Student: A tryptophan sits on a loop at the binding site of this target, a START domain-containing protein from Sinomicrobium oceani. The target's sequence is: MNVLIINSLLCILALYNTSDIHQDEWKTVREENGVKISYRWVTSPKGKKAREMKAEFILNTDIPTVIAQFRNARNLIQWSVAAETCEIYPEADNTWETYICFDFPWPLRSRDLITQNELRVSGDTTVILMNSIPQSRPKVTGNKRISSYQAIWRFTPVSKKRIRVVHMVVTYDPPEFPRVLADPIIQNKFITSVERLRQQI

The binder is a nanobody, numbered sequentially along its chain, and it starts as: EVQLVESGGGLVQAGGSLGLSCSASGLTLSTNDVGWYRQAPGKQREFVARIFSDGYTYYADTVKGRFTISRDNAKNTVYLQMNSLKPEDTAVYYCSSEYTVRGEYWGQGTLVTVSS

In silico complex, binder last:
């Protein structure tokens, strides 16, 4: 889930007339097992273009229960299919760091990610904000360190025991593989992870 | 650049109706969750109503049955129809595009005053 592959040729073709058209429009590419996955093009503050992924699904639970699945390394490893190892470093009641190593099948290499995470509440909505801090820990031989990663998890009640989950993620790291190869792998792992999360809560 | 602009606020008598609009530029409202919030003088901002990207709606108990949130995709606009208004509905009303990786976007607000 944490790797976006960007086709720079498509960015060049869209440059002159359409830079904002891709940025504002989500395109749904998959809707399976109650998980909707969409992409859009976005531009960084430095003018770099990247592709943002959005996933939307429902959980039959309450917000405190789902938050526990992100803040405990044992819980996180159990539901996140791509995660091979995970460490959580508490900082405060509403902030923590996560180290996670992803084991992806060929042609994707194993990757690792270090994030600073913050829990915020806005009205009835709870949000986990995630931002990469790649230099906070030494590199691990054999893994590609994800250097640019921004994500949110947004949890919104839709009834007493049901919540709507929206996950958005973007990386501005250069792509290593064509999207046709990487996208199905990432989407499949994400969809399976949601199925595991549903079983664990 | 994302901008949200609320309009339609004003003075209305108790029991009356008022319609608010939230127009967006730089963001497609039909594919995002959009919420209405309000803040009365001296109080914290509170949730009013939300329309999800799939069209489902959710309301605070204090407005359920009186307020209706809707969306016009062609105009990239979300509406809040407020009926049976009460003096306690007096507040500045804000629309929000809910949290994204770039934060949350808010409009400047529109004042609604309900006189008795």
């Amino acid at each position: 889930m944490n790797v976006l592959i960007i086709n720079s040729l498509l960015c060049i073709l869209a440059l002159y007339n359409t830079s904002d058209i891709h940025q504002d429009e989500w395109k749904t590419v998959r809707e399976e097992n109650g998980v909707k996955i969409s992409y859009r093009w976005v531009t960084s503050p430095k003018g770099k273009k990247a592709r943002e992924m959005k996933a939307e699904f429902i959980l039959n639970t309450d917000i405190p229960t789902v938050i526990a699945q992100f803040r405990n390394a044992r819980n996180l490893i159990q539901w996140s299919v791509a995660a091979e190892t995970c460490e959580i470093y508490p900082e405060a009641d509403n902030t923590w760091e996560t180290y996670i190593c992803f084991d992806f099948p060929w042609p994707l290499r194993s990757r690792d990610l270090i994030t600073q995470n913050e829990l915020r509440v806005s009205g009835d909505t709870t949000v986990i904000l995630m931002n990469s801090i790649p230099q906070s820990r030494p590199k691990v031989t054999g893994n590609k360190r994800i250097s640019s990663y921004q994500a949110i998890w947004r949890f919104t009640p839709v009834s007493k025991k049901r919540i709507r989950v929206v996950h958005m993620v973007v990386t501005y790291d250069p792509p290593e593989f064509p999207r046709v190869l990487a996208d199905p792998i990432i989407q499949n792992k994400f969809i399976t992870s949601v199925e595991r999360l549903r079983q664990q809560i | 650049e994302v901008q949200l602009v609320e309009s339609g606020g004003g003075l209305v008598q108790a029991g009356g109706s008022l319609g608010l609009s939230c127009s967006a530029s730089g963001l497609t409202l039909s594919t995002n969750d959009v919420g209405w919030y309000r803040q009365a003088p001296g109080k914290q901002r509170e949730f009013v109503a939300r329309i999800f990207s799939d069209g489902y709606t959710y309301y605070a108990d204090t407005v359920k049955g009186r307020f209706t949130i809707s969306r016009d995709n062609a105009k990239n606009t979300v509406y809040l129809q407020m009926n049976s208004l009460k003096p306690e509905d007096t507040a500045v009303y804000y629309c929000s595009s809910e949290y994204t990786v770039r934060g949350e976007y808010w409009g400047q607000g529109t004042l609604v005053t309900v006189s008795s």

What does that tryptophan touch?

Tutor: Target Trp26 rests against Thr31 in the binder's CDR1 loop. All structures and binding effects here are computed estimates that experiments would have to confirm.

Student: The first round combines Asn32 to Val and Ser53 to Glu. Is that variant worse at binding than the starting design?

Tutor: Yes, it is predicted to be far worse. Binder Asn32 only grazes target Trp26, but Ser53 in CDR2 hydrogen-bonds to target Glu56 and Arg164. A glutamate could repel Glu56, though the variant has no reliable pose and either substitution could be responsible.

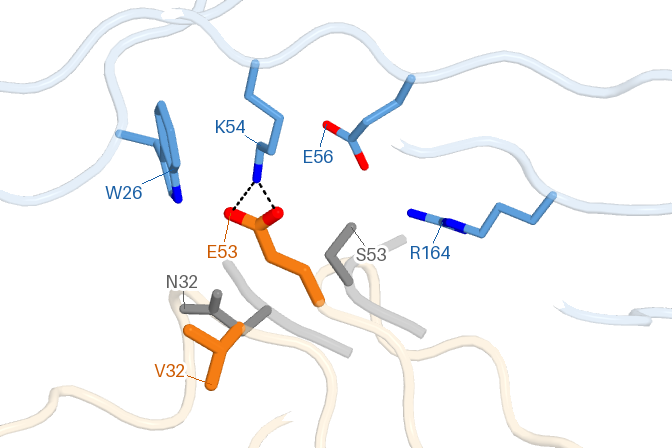
Binder Ser53 to Glu and Asn32 to Val appear with target Trp26, Lys54, Glu56 and Arg164, with old side chains gray, new ones orange and target residues blue. Each close-up shows one of several predicted models, with close polar atoms joined by dashes; the text follows the consensus of the predictions, so the two can differ.

Student: If Asn32 to Gly went into the binder, would the complex be more or less stable?

Tutor: About equally stable, by prediction. Glycine gives up the faint contact with target Trp26, so the asparagine side chain seems to contribute little. The starting sequence remains the best design so far.

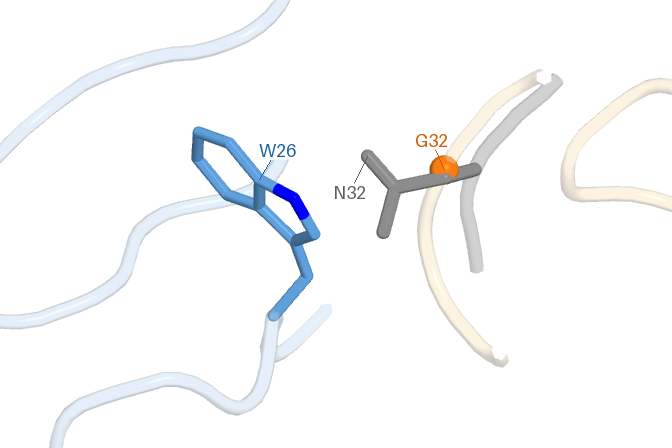
Binder Asn32 to Gly is shown with target Trp26.

Student: Say what Tyr99 to Lys does to the interaction.

Tutor: It loosens the modelled interaction greatly. Binder Tyr99 in CDR3 lies against target Ser122, Val127 and Leu129, hydrogen-bonds to Arg120, and reaches Arg154 with its backbone. Lysine yields no dependable pose, perhaps because a thin, flexible chain replaces a broad ring poorly.

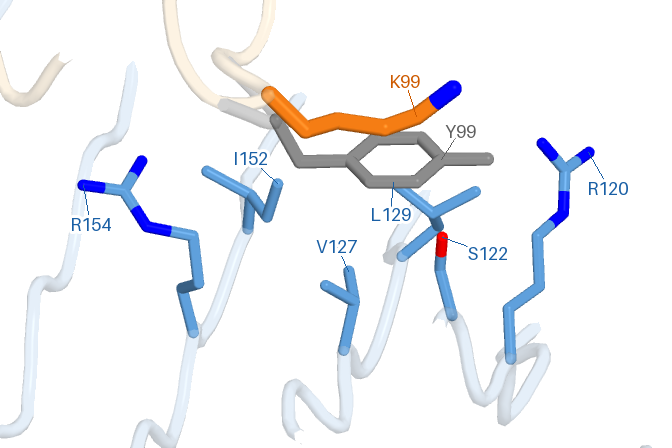
Binder Tyr99 to Lys is shown with target Arg120, Ser122, Val127, Leu129, Ile152 and Arg154.

Student: Does Asp33 to Glu bind worse than the best design so far?

Tutor: No, the predictions are comparable. Binder Asp33 in CDR1 forms salt bridges with target Arg154 and Arg164, while the longer glutamate keeps only Arg154. New contacts between binder Tyr56 and target Val158 may compensate. Aspartate stays.

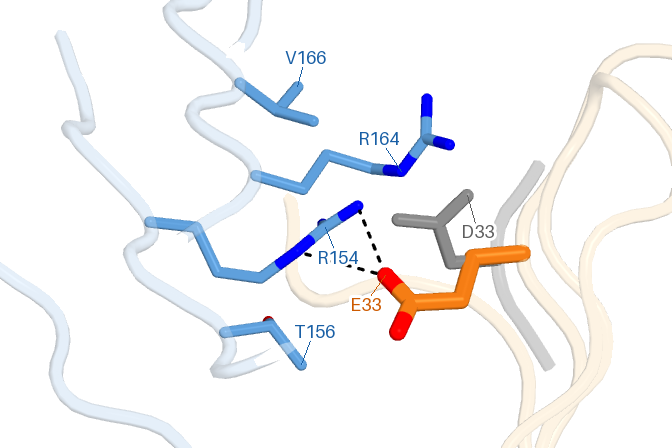
Binder Asp33 to Glu is shown with target Arg154, Thr156, Arg164 and Val166.

Student: Would Ser53 to Ile make the complex more or less stable?

Tutor: Much less stable in the model, with no trustworthy pose. Isoleucine cannot make the serine's hydrogen bonds to target Glu56 and Arg164, and a larger, wholly nonpolar side chain probably suits those charged neighbours badly.

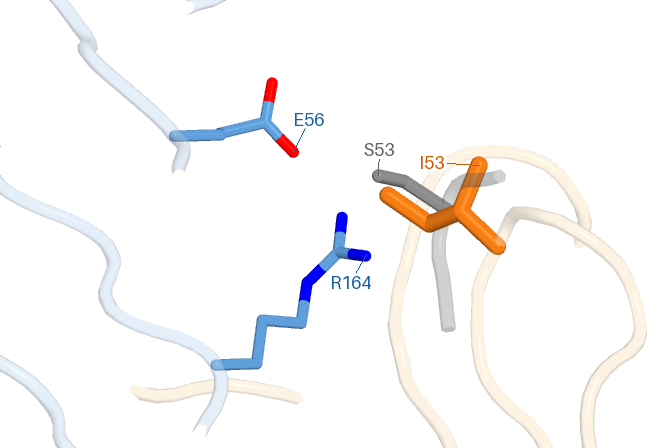
Binder Ser53 to Ile is shown with target Glu56 and Arg164.

Student: What does Thr28 to Tyr do to the interaction?

Tutor: Nothing notable; the predicted interaction holds. Binder Thr28 in CDR1 just brushes target Asp24, whereas tyrosine lies against Asp24 and Glu25. Extra contact with this acidic loop evidently need not help, and the substitution is not kept.

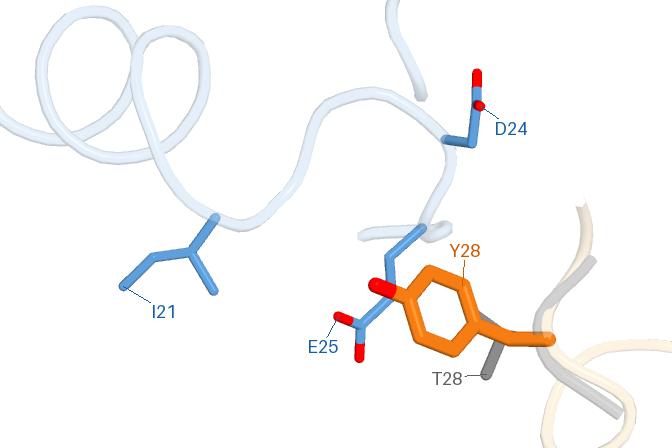
Binder Thr28 to Tyr is shown with target Ile21, Asp24 and Glu25.

Student: Is the variant with Asp54 to Val and Tyr99 to Val a worse binder?

Tutor: Yes, it is predicted to be worse. Binder position 54 hardly reaches target Arg164 either way. Val99 touches target Val127, Ile152 and Arg154 but loses the tyrosine's hydrogen bonds and its contact with Ser122 and Leu129. That is a plausible cause, though the substitutions cannot be separated.

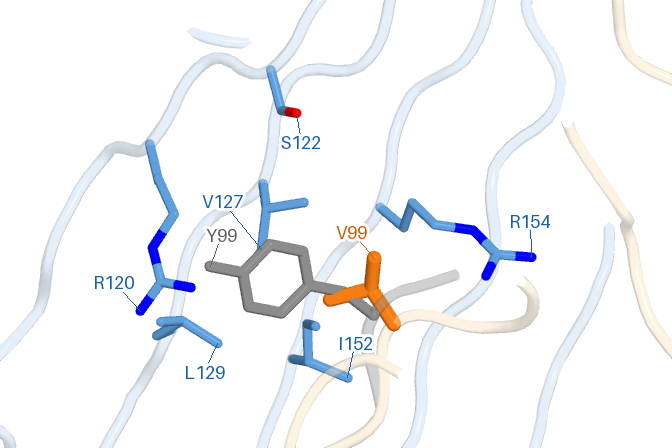
Binder Tyr99 to Val is shown with target Arg120, Ser122, Val127, Leu129, Ile152 and Arg154.

Student: With Thr31 to Lys and Ser53 to Arg, is the complex more or less stable?

Tutor: Far less stable, as computed, and no convincing pose emerges. Binder Thr31 rests on target Trp26, and Ser53 bonds to target Glu56 and Arg164. Long, positive replacements may crowd this area or repel target Lys54 and Arg164, but neither can be singled out.

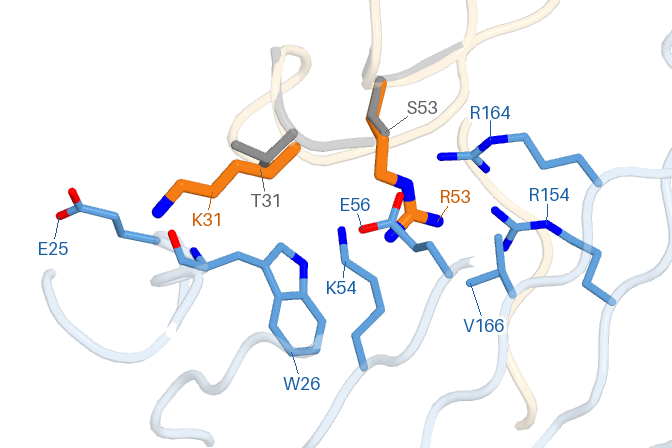
Binder Ser53 to Arg and Thr31 to Lys are laid onto the earlier design's pose, with target Trp26, Lys54, Glu56 and Arg164 among the residues drawn.

Student: Say what Tyr99 to Arg does to the interaction.

Tutor: The modelled interaction holds about level, and tyrosine stays. Arginine keeps the backbone hydrogen bond to target Arg154 and lies against Leu129 and Ile152, despite the like charge of target Arg120. Charge alone therefore cannot explain the lysine result. Arginine's flat end may stand in better for a ring.

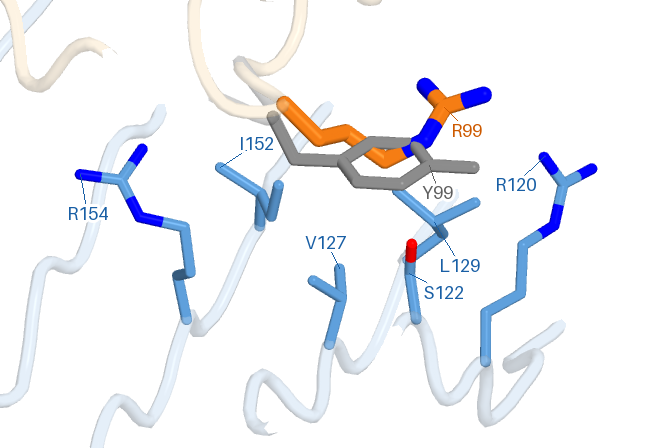
Binder Tyr99 to Arg is shown with target Arg120, Ser122, Val127, Leu129, Ile152 and Arg154.

Student: Do Arg50 to Ser and Tyr58 to Phe together make binding worse?

Tutor: Yes, the prediction is worse, and the pose is uncertain. In CDR2, binder Arg50 forms a salt bridge with target Asp124, hydrogen-bonds to Thr125 and touches Thr156, while binder Tyr58 rests on target Val158. Serine lacks arginine's charge and reach, making it the likelier cause, though it is not tested alone.

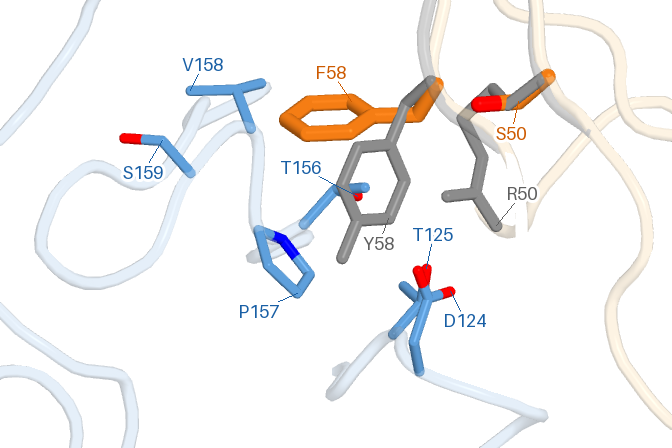
Binder Tyr58 to Phe and Arg50 to Ser are laid onto the earlier design's pose, with target Asp124, Thr125, Thr156 and Val158 among the residues drawn.

Student: If Gly26 to Asp went in, would the complex be more or less stable?

Tutor: About equally stable, the model suggests. Binder Gly26 in CDR1 only skims target Asp24, and aspartate makes no lasting contact, so its charge seems to matter little. Glycine stays.

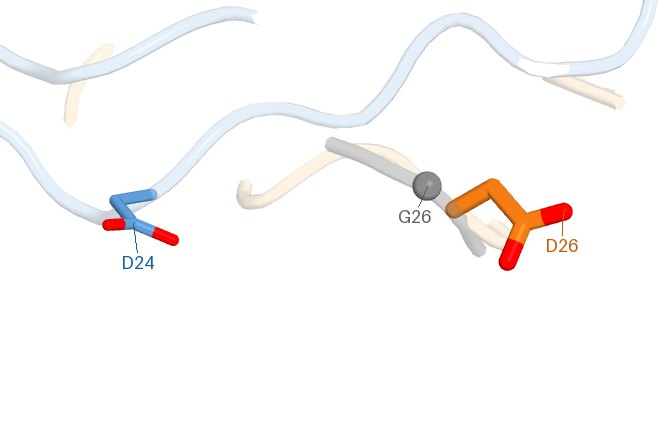
Binder Gly26 to Asp is shown with target Asp24.

Student: What do Asp33 to Glu and Arg102 to Gly do to the interaction?

Tutor: They loosen it, by prediction. Binder Glu33 again bridges only to target Arg154. In CDR3, glycine gives up Arg102's salt bridge to target Glu52 and makes no consistent contact. Since Asp33 to Glu alone is neutral, the loss probably comes from emptying position 102.

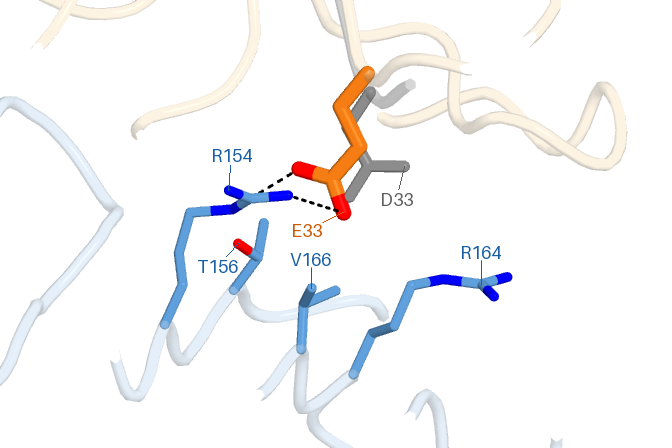
Binder Asp33 to Glu is shown with target Arg154, Thr156, Arg164 and Val166.

Student: Is the variant with Ser53 to Asn and Tyr58 to Phe worse at binding?

Tutor: No, predicted binding is comparable, and neither is kept. Binder Asn53 preserves the hydrogen bonds to target Glu56 and Arg164, while Phe58 lies against target Pro157 and Val158. The tyrosine's hydroxyl looks dispensable here, which strengthens the suspicion that the earlier pair suffers from losing Arg50.

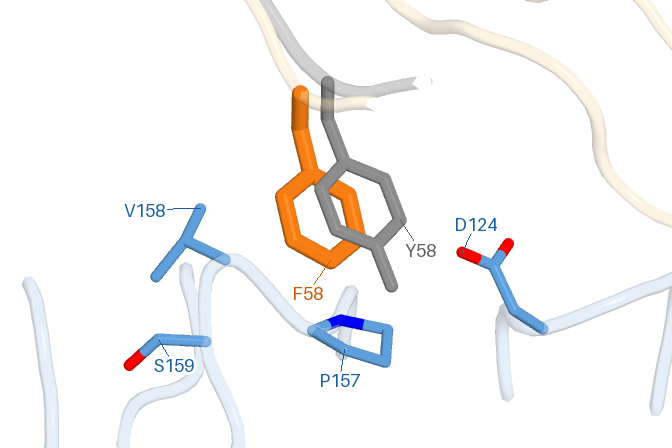
Binder Tyr58 to Phe is shown with target Asp124, Pro157, Val158 and Ser159.

Student: Would Thr28 to Asn with Arg102 to Phe make the complex more or less stable?

Tutor: More stable in the prediction, so this becomes the best design so far. Binder Asn28 merely grazes target Gln23. Phe102 gives up the salt bridge to target Glu52, escapes the like charge of target Arg40, and settles against Leu15, Ile21, Val42, Ser44 and Pro45. Covering that mostly nonpolar patch is a plausible source of the gain, though neither substitution is isolated. Binder Thr31 also shifts, trading its backbone hydrogen bond to target Lys54 for one to Trp26.

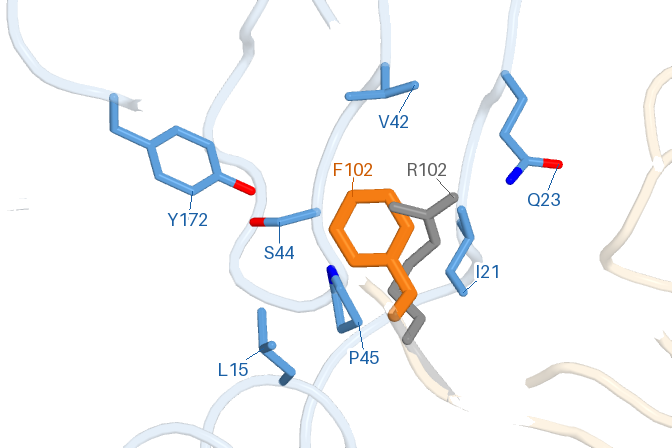
Binder Arg102 to Phe is shown with target Leu15, Ile21, Gln23, Val42, Ser44, Pro45 and Tyr172.

Student: Say what Ser53 to Thr does to that design's interaction.

Tutor: It tightens the modelled interaction and is carried forward. Binder Ser53 now hydrogen-bonds to target Lys54. Threonine keeps that bond and adds contact with target Trp26, presumably through its methyl group. Unlike isoleucine, it adds a little bulk while remaining polar.

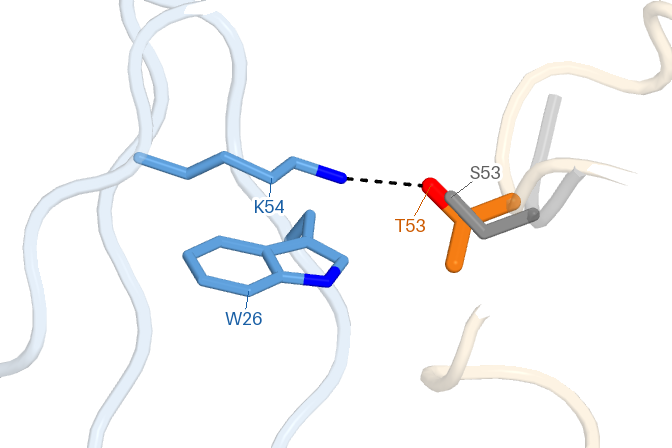
Binder Ser53 to Thr is shown with target Trp26 and Lys54.

Student: Is the Phe52 to Met variant worse at binding than the best design so far?

Tutor: No, it is predicted to be better, and it is kept. Both side chains lie against target Arg164 from CDR2, and binder Ser30 gains a hydrogen bond to target Glu25. Methionine's flexibility may let the loops settle, but the contacts offer no clear explanation.

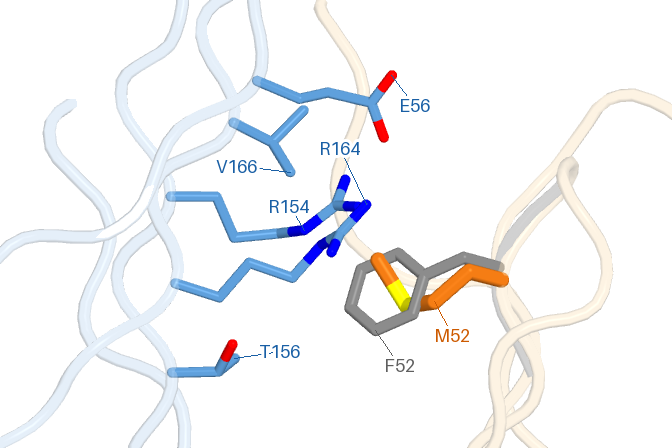
Binder Phe52 to Met is shown with target Glu56, Arg154, Thr156, Arg164 and Val166.

Student: If Phe102 to Tyr went in, would the complex be more or less stable?

Tutor: Less stable, as computed, so phenylalanine stays. Tyrosine still touches target Ile21 and gains a hydrogen bond to Tyr172, but leaves Val42, Ser44 and Pro45. The hydroxyl seems to draw the ring off its patch, and the new bond does not repay that.

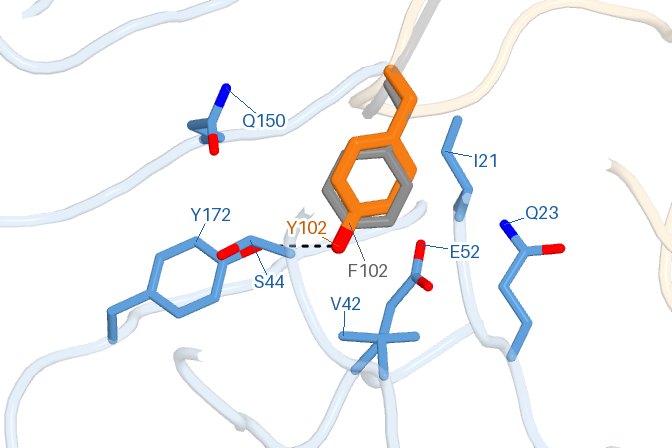
Binder Phe102 to Tyr is shown with target Ile21, Gln23, Val42, Ser44, Glu52, Gln150 and Tyr172.

Student: What does Thr31 to Ile do to the interaction?

Tutor: It loosens the predicted interaction greatly and is dropped. Isoleucine keeps the backbone hydrogen bonds to target Trp26 and Arg40 and touches Gln23 and Glu25, but loses the threonine's side-chain bond to Arg40. Binder Ser30 also loses its bond to target Glu25, and binder Thr53 leaves Trp26. The small polar side chain may organise this whole corner.

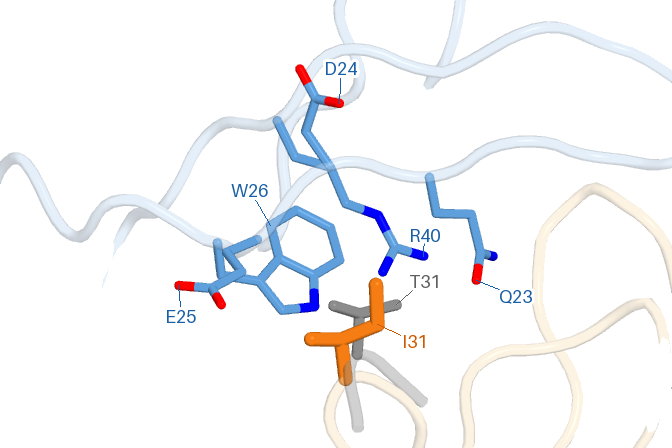
Binder Thr31 to Ile is shown with target Gln23, Asp24, Glu25, Trp26 and Arg40.

Student: Which design is best overall?

Tutor: The one carrying Thr28 to Asn, Phe52 to Met, Ser53 to Thr and Arg102 to Phe. It is predicted to bind far better than the start, with a confidently modelled interface. Its sequence is: EVQLVESGGGLVQAGGSLGLSCSASGLNLSTNDVGWYRQAPGKQREFVARIMTDGYTYYADTVKGRFTISRDNAKNTVYLQMNSLKPEDTAVYYCSSEYTVFGEYWGQGTLVTVSS

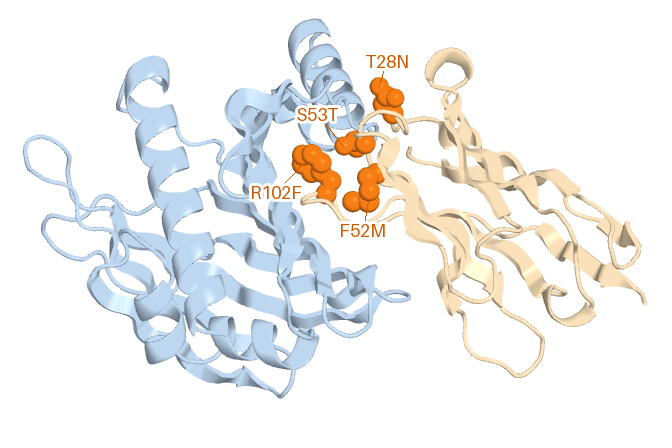
The whole final complex is shown with the target pale blue, the binder pale orange and the side chains that differ from the start as orange spheres.

Student: So what does this target want from a binder?

Tutor: In CDR3, the predictions favor phenylalanine at binder position 102, against target Ile21, Val42 and Pro45. At 99 they favor a long side chain with a flat end, tyrosine or arginine, over target Leu129.

Around target Trp26, they favor small hydrogen-bonding residues, with threonine at binder 31 reaching target Arg40 and threonine at 53 reaching target Lys54. They also favor methionine at 52 against target Arg164, an acid at 33 for target Arg154 and, less certainly, arginine at 50 for target Asp124. Binder positions 26, 28 and 32 look more tolerant, on limited evidence.

The predictions argue against isoleucine at 31 or 53, lysine at 99, and tyrosine or probably glycine at 102. Long charged side chains at 31 or 53 also look risky, though they appear only in paired substitutions.